# Tuning a Minibinder for a Fungal Cyclin

The target is a cyclin from the Colletotrichum acutatum species complex.

Target sequence: MPDMSRFPDGIREMRPDIVRHLQVAHAMLGLLPETLFLSVNIVDRFCCEQSFCGEAYYKLIGCTALWIASKYIEAKGRVPSLKRLMQFIPEGYYRDERFFIRLEMDILTELK

Starting binder: NFEKLFEELKELVKEMPDKEIKELVNEAIAAVEMLNRRLKRRGMSPEEREKIVEKFAKRLIKAAKGKDRKGIKELLEELDKLFDKYLEKVQ

Predicted structure:
Amino acid sequence: MPDMSRFPDGIREMRPDIVRHLQVAHAMLGLLPETLFLSVNIVDRFCCEQSFCGEAYYKLIGCTALWIASKYIEAKGRVPSLKRLMQFIPEGYYRDERFFIRLEMDILTELK
Amino acid sequence: NFEKLFEELKELVKEMPDKEIKELVNEAIAAVEMLNRRLKRRGMSPEEREKIVEKFAKRLIKAAKGKDRKGIKELLEELDKLFDKYLEKVQ
């Protein structure tokens, strides 16, 4: 688990709500506990020491991280569709799955 | 200085009563942040990157103030095309 002192104040304030949101999505999707743990780890590593504008982007990162983690941990038939995952983030992102594919690429590139 | 522009956008979003416009503005903010991060990763100078990001941020502020749903969607489509074009040239 990353050191919380490394997070910008705005991210530190938002993190409990984002983790709670991921916990709800994880439970409703019926995913393995390892998937949730990995998704939180991905979010923390991508957001650590980097400021960004707002909660919407943070939630988008969270949804994308859960998708990445599910593809890594879950059996092929249990990986949720991106459309289903998008139901757990604010509307306004539902119209273009390509946005999440691009974000996924950026996350994987930066963390590897 | 695009950080001041993003702070202005956050204040505008807080005051928006229309959920759909609010979410469109938030999506556009996220898209501009993704562009900034991708341009930085590709080695673009801070000065050049700031000019590009500021251009989109200022345009978004204007559209948000005018509650211009169409203008925000057009901005998102322009960013979308830029991502597609940029990705193809990274090979």
């Amino acid at each position: 688990m990353p050191d919380m002192s490394r997070f910008p104040d705005g991210i530190r304030e938002m993190r409990p709500d984002i983790v709670r949101h991921l916990q709800v999505a994880h439970a409703m999707l019926g995913l393995l506990p390892e998937t949730l743990f990995l998704s939180v780890n991905i979010v923390d590593r991508f957001c650590c020491e980097q400021s960004f504008c707002g909660e919407a982007y943070y939630k988008l990162i969270g949804c994308t991280a859960l998708w990445i983690a599910s593809k890594y941990i879950e059996a092929k038939g249990r990986v949720p569709s991106l459309k289903r995952l998008m139901q757990f983030i604010p509307e306004g992102y539902y119209r273009d799955e390509r946005f999440f594919i691009r974000l996924e690429m950026d996350i994987l590139t930066e963390l590897k | 200085n695009f950080e001041k522009l993003f702070e202005e956008l956050k204040e505008l979003v807080k005051e928006m009563p229309d959920k759909e416009i609010k979410e469109l503005v938030n999506e556009a903010i996220a898209a501009v942040e993704m562009l900034n991060r991708r341009l930085k990763r590709r080695g673009m100078s801070p000065e050049e990157r700031e000019k590009i990001v500021e251009k989109f941020a200022k345009r978004l502020i204007k559209a948000a103030k005018g509650k211009d749903r169409k203008g925000i969607k057009e901005l998102l489509e322009e960013l979308d095309k830029l991502f597609d074009k940029y990705l193809e040239k990274v090979q």

Every structure and binding outcome here was predicted from a computed model of the interface, and none was measured.

## Mutant 1

The binder swaps Glu23Gln, Asn26Arg, Arg37Gln and Arg41Lys made predicted binding far weaker than for the starting template. Arg37 had hydrogen-bonded to the target's Phe46 backbone and Gln50, and formed a salt bridge with Glu110. A shorter glutamine may not span that site, but the mutant could not be placed reliably, and any swap could have contributed.

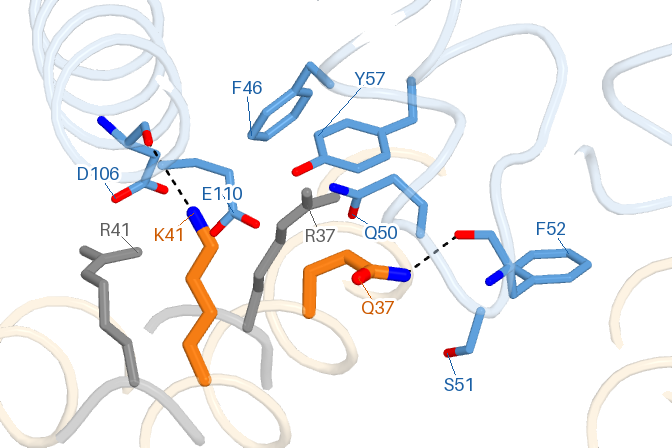
Arg37Gln and Arg41Lys near target Phe46, Asp106 and Glu110, with old side chains gray, new ones orange and target residues blue. In every panel, a dashed line is a polar contact in that particular model; the text follows the consensus of the predictions, so the two can differ.

## Mutant 2

With Glu33Arg, Arg37Leu, Leu76Ala and Asp80Glu, the binder was much less likely to bind, by the model. No dependable complex emerged. Glu33 had rested against target Phe52, Cys53 and Tyr57, and Asp80 had paired with target Arg98 and Arg102. Both sites were altered, while leucine at 37 could make none of arginine's side-chain hydrogen bonds.

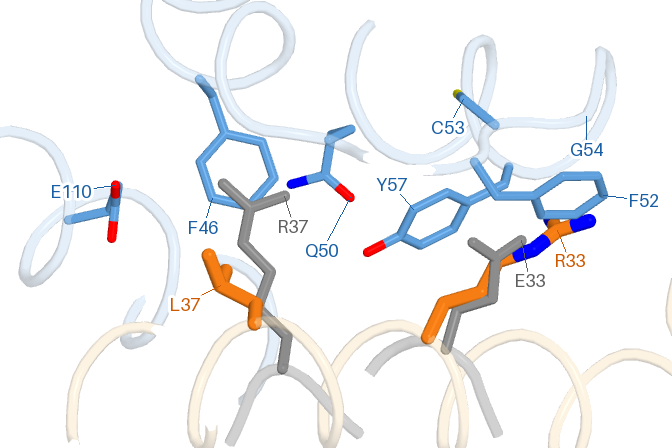
Glu33Arg and Arg37Leu near target Phe46, Phe52, Tyr57 and Glu110.

## Mutant 3

Glu33Asp, Lys73Glu, Leu76Val and Phe83Arg left predicted binding essentially unchanged, so the template stayed. Asp33 lost contact with target Phe52 but hydrogen-bonded to Tyr57. Arg83 gained a salt bridge with target Asp106, yet sat near the like-charged Arg102, against which phenylalanine had packed. Gains and losses may have cancelled. Binder positions 73 and 76 made no lasting contact.

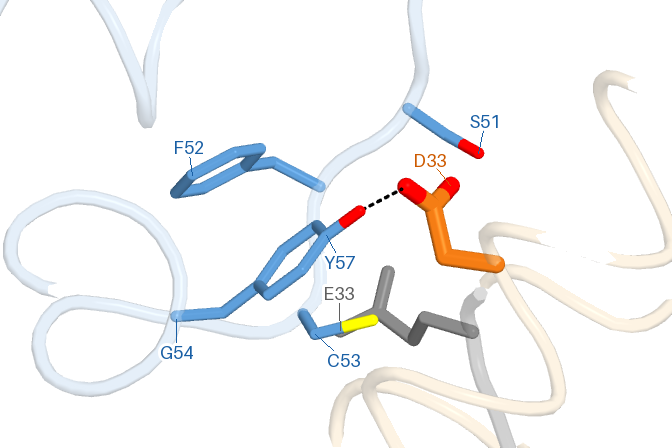
Glu33Asp beside target Phe52, Cys53 and Tyr57.

## Mutant 4

Glu3Ile and Glu27Gln together were expected to enhance affinity, and this mutant became the template. In helix 1, previously clear of the target, Ile3 now packed against target Phe52, a natural partner for a hydrophobic side chain. In helix 2, position 27 moved from target Gly92 and Tyr93 to Tyr94, and binder Lys19 gained a salt bridge with target Glu91. Shedding two negative charges may also have helped.

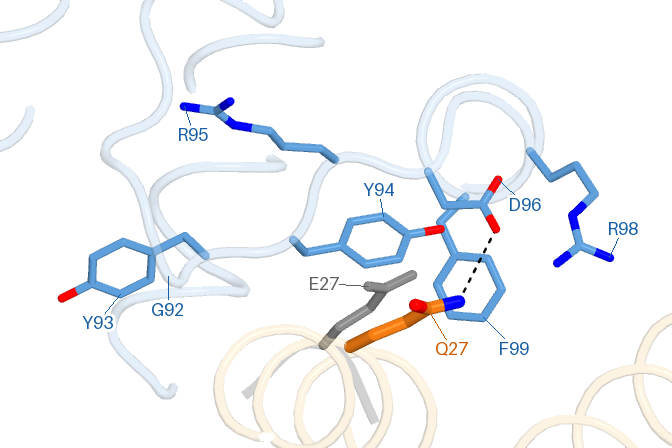
Glu27Gln beside target Gly92, Tyr93 and Tyr94.

## Mutant 5

Ala31Ser alone gave a better predicted binder and was carried forward. Alanine and serine both only grazed target Phe99, so the contacts did not explain the gain.

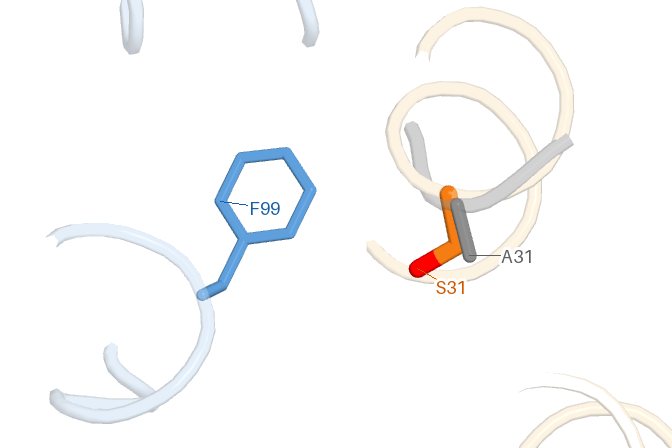
Ala31Ser near target Phe99.

## Mutant 6

Gln27Ala, Arg37Val, Asp80Asn and Phe83Glu were expected to reduce affinity sharply. The model found no trustworthy placement. Valine could not reproduce Arg37's polar bonds, and neutral Asn80 could not form salt bridges with target Arg98 and Arg102. The side chains that had packed against target Tyr94 and Arg102 were replaced too, leaving several possible causes.

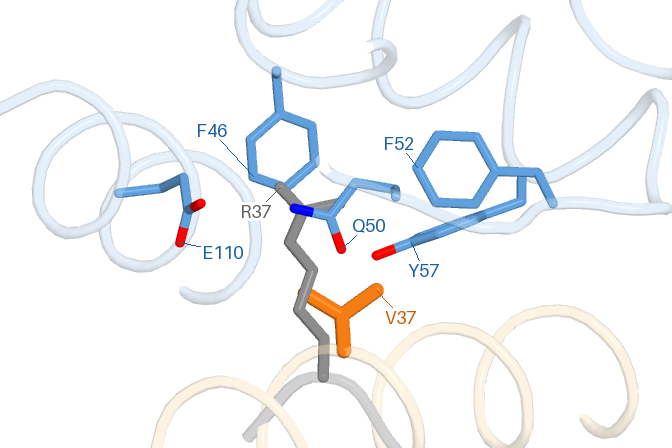
Arg37Val near target Phe46, Gln50 and Glu110.

## Mutant 7

After Lys10Ile and Lys19Arg, predicted binding was weaker. Ile10 made a new contact with target Gly54. Arg19 kept the salt bridge with target Glu91 but also approached Arg95, so repulsion between positive charges may have outweighed the added packing.

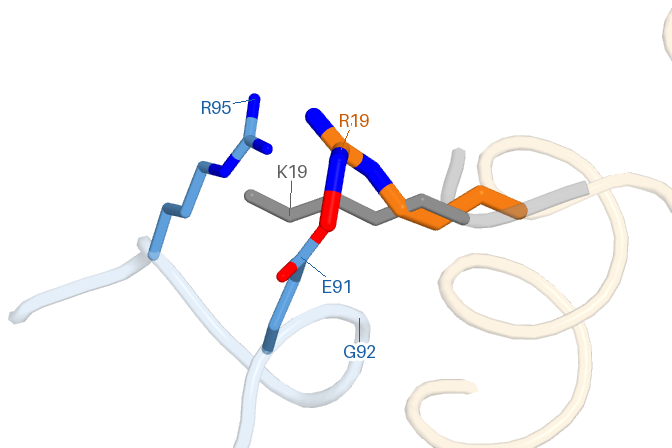
Lys19Arg near target Glu91 and Arg95.

## Mutant 8

Phe2Leu with Ala30Leu made a far poorer predicted binder. Leu2 reached target Phe52, but binder Ile3 lost its contact there. Ala30, in the middle of helix 2, had touched target Phe99, whereas Leu30 met Ala56 and Tyr57 instead. Leucine may have been too bulky for this spot, although its effect was not isolated.

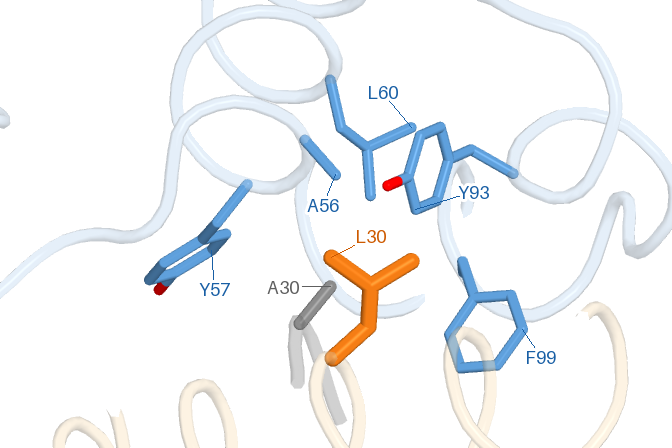
Ala30Leu among target Ala56, Tyr57 and Phe99.

## Mutant 9

The mutant carrying Lys10Arg, Lys19Tyr, Glu23Leu and Asn26Ser was far less likely to bind, by the model. Two salt bridges disappeared, from Lys19 to target Glu91 and from Glu23 to target Arg95. Ser26 traded a hydrogen bond with the target's Gly92 backbone for one with Tyr93, and Arg10 only brushed target Gly54. A looser hold on the loop around Glu91 was a plausible cause.

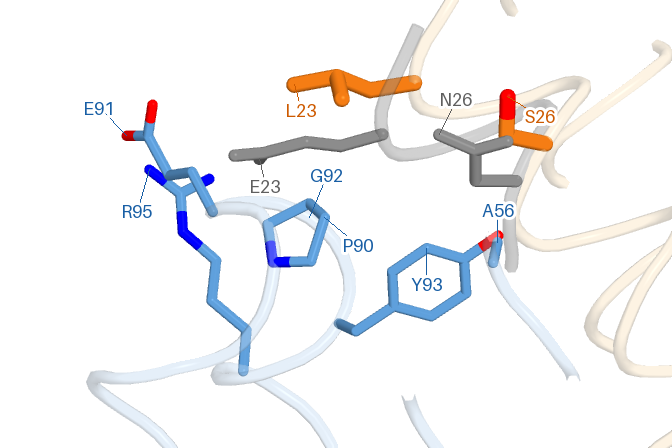
Glu23Leu and Asn26Ser near target Glu91, Gly92, Tyr93 and Arg95.

## Mutant 10

Phe2Tyr, Phe6Tyr, Arg37Tyr and Arg41Lys produced stronger predicted binding, and all four entered the template. Tyr2 gained packing against target Phe52. Tyr6 kept that contact, added Gly54 and hydrogen-bonded to the Glu55 backbone. Tyr37 gave up arginine's polar network but packed against target Phe46 and Asp106 and hydrogen-bonded to Glu110. Lys41 retained the salt bridge to target Glu110, losing the one to Asp106.

Tyrosine combines a ring for packing with a hydroxyl for hydrogen bonding, which probably suited these partly polar surfaces. No single swap could be credited.

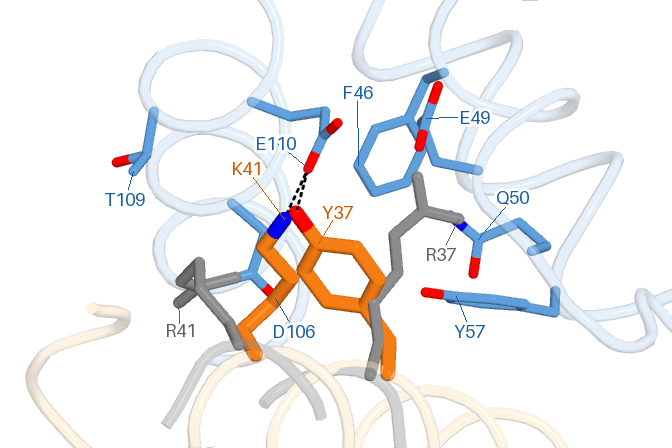
Arg37Tyr and Arg41Lys near target Phe46, Asp106 and Glu110.

## Mutant 11

Combining Ile3Glu, Gln27His, Ala30Asn and Glu33Phe was expected to reduce affinity greatly. The binder shifted on the target. His27 gained aromatic neighbors and Asn30 bonded to the target's Cys53 backbone, but Phe33 lost glutamate's packing and its hydrogen bond to the target's Gly54 backbone. Binder positions 2 and 3 also left target Phe52. The new contacts apparently did not compensate.

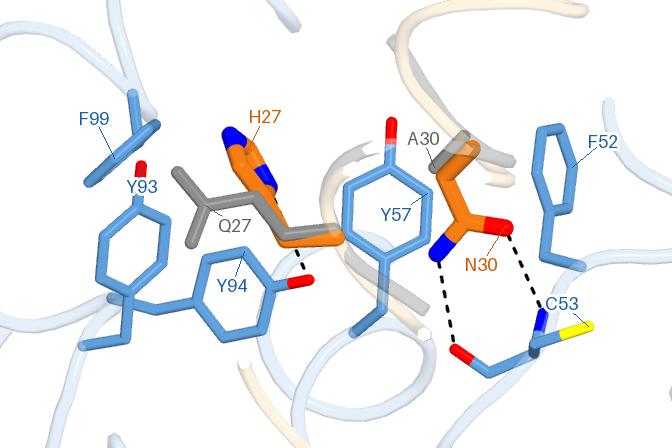
Ala30Asn and Gln27His near target Cys53, Tyr57, Tyr94 and Phe99, with the old binder laid onto the new pose.

## Mutant 12

Ala30Val made little difference to predicted affinity and was not kept. Valine preserved packing against target Ala56 and Tyr57 but lost Phe99. The site seemed to tolerate a little extra bulk without rewarding it.

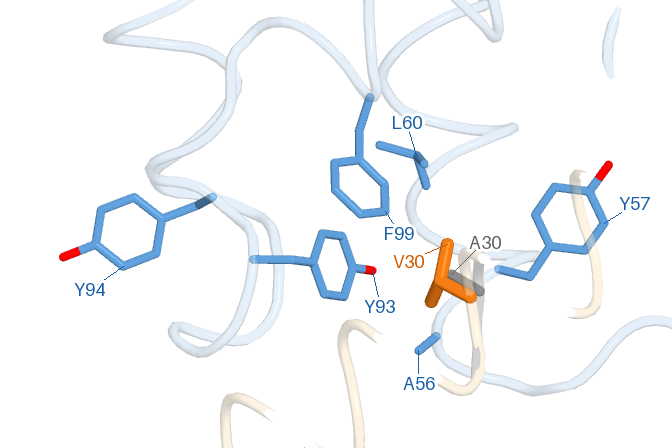
Ala30Val among target Ala56, Tyr57 and Phe99.

## Mutant 13

Tyr37Trp and Glu88Tyr yielded a poorer predicted binder. Tryptophan touched more of the target, adding Glu49 and Gln50, but lost the hydrogen bond to Glu110. Binder Arg38 also lost its bond to the target's Arg102 backbone. Since position 88 stayed off the interface, the likelier explanation was that broader packing failed to replace those bonds.

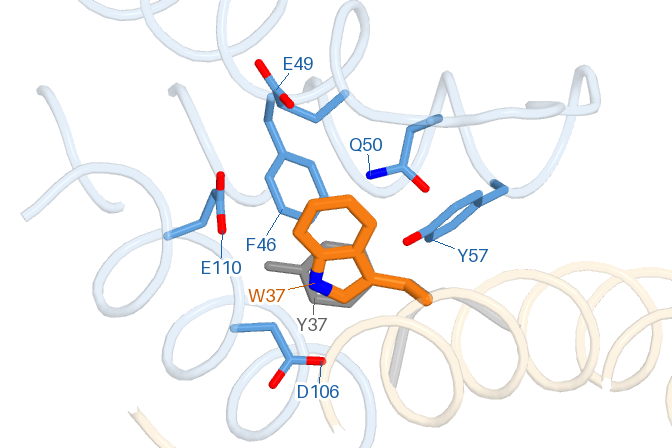
Tyr37Trp near target Phe46, Glu49, Gln50 and Glu110.

## Mutant 14

With Glu23His and Val90Lys, the design was less likely to bind, by the model. His23 exchanged packing against target Gly92 for packing and a hydrogen bond at the Glu91 backbone, while Lys90 made no stable contact. Binder Ala30 lost touch with target Phe99, but the contacts offered no clear explanation.

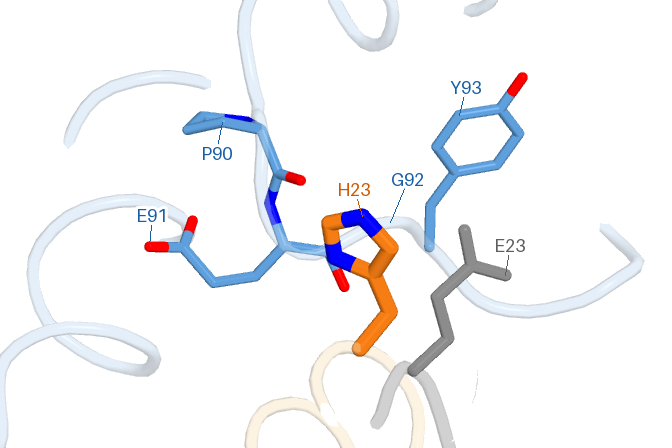
Glu23His beside target Glu91 and Gly92.

## Mutant 15

Predicted binding was much weaker after Tyr6Leu, Glu23Asn, Glu33Tyr and Phe83Gln. Leu6 lost all of tyrosine's contacts, and binder Tyr2 left target Phe52. Tyr33 still packed but lacked the hydrogen bond to the target's Gly54 backbone. Gln83 scarcely reached target Arg102, while Asn23 stayed against target Gly92. The losses clustered around the Phe52 loop, suggesting that this grip mattered.

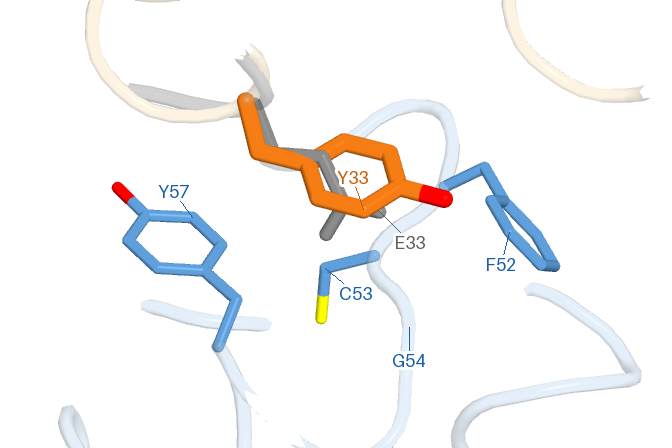
Glu33Tyr beside target Phe52, Gly54 and Tyr57.

## Mutant 16

Ile3Glu with Asn26His was about as likely to bind as the template, by the model, and was not adopted. Glu3 still packed against target Phe52. His26 reproduced asparagine's packing against target Ala56 and Tyr93 and its bond to the Gly92 backbone. In this setting, neither isoleucine nor asparagine appeared essential.

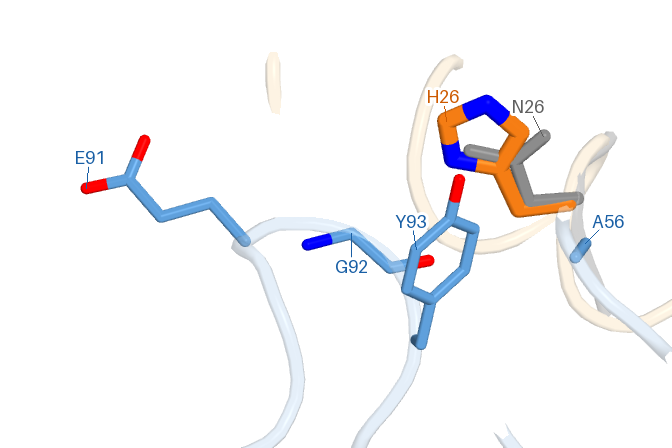
Asn26His near target Ala56, Gly92 and Tyr93.

## Mutant 17

Ala57Gly alone was expected to reduce affinity severely. This position, in binder helix 3, had no steady target contact, yet binder Asn26, Ala30 and Arg38 each lost an interaction. Glycine favors helices much less than alanine does, so it may have loosened the fold supporting helix 2.

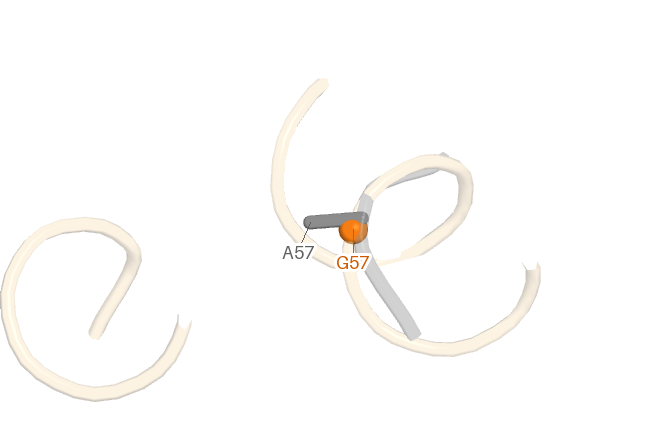
Ala57Gly, with no target residue close enough to be drawn.

## What the predictions favor

Mutant 10 was the best design overall, with a confidently modelled interface and far stronger predicted binding than the start. It carried Phe2Tyr, Glu3Ile, Phe6Tyr, Glu27Gln, Ala31Ser, Arg37Tyr and Arg41Lys.

Final binder: NYIKLYEELKELVKEMPDKEIKELVNQAIASVEMLNYRLKKRGMSPEEREKIVEKFAKRLIKAAKGKDRKGIKELLEELDKLFDKYLEKVQ

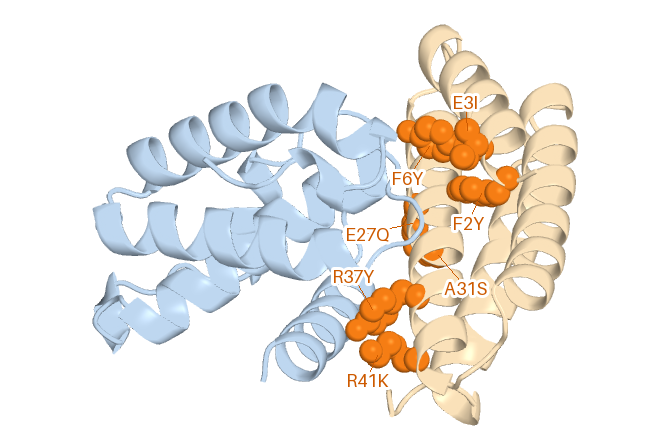
The final complex, with the target pale blue, the binder pale orange and side chains that differ from the start as orange spheres.

Helix 2 carried most of the interface. At its center, the predictions favored a small residue at 30, serine at 31 and the unchanged Met34 against target Tyr57, Phe99, Arg102 and Leu103. Tyr37 combined packing with a hydrogen bond, while positive residues at 38 and 41 matched target Asp106 and Glu110. Lys19 and polar residues at 23, 26 and 27 lined the target loop from Glu91 to Tyr94.

On one flank, the best design held the target's Phe52 loop with tyrosines at 2 and 6, Ile3 and an acidic residue at 33. On the other, Asp80 and Asp84 met the target's basic Arg98 and Arg102 patch.

The predictions argued against glycine at binder position 57. More tentatively, because the swaps came in groups, they disfavored short side chains or tryptophan at 37, leucine or asparagine at 30, large residues at 33, and giving up hydrogen bonds merely to add packing.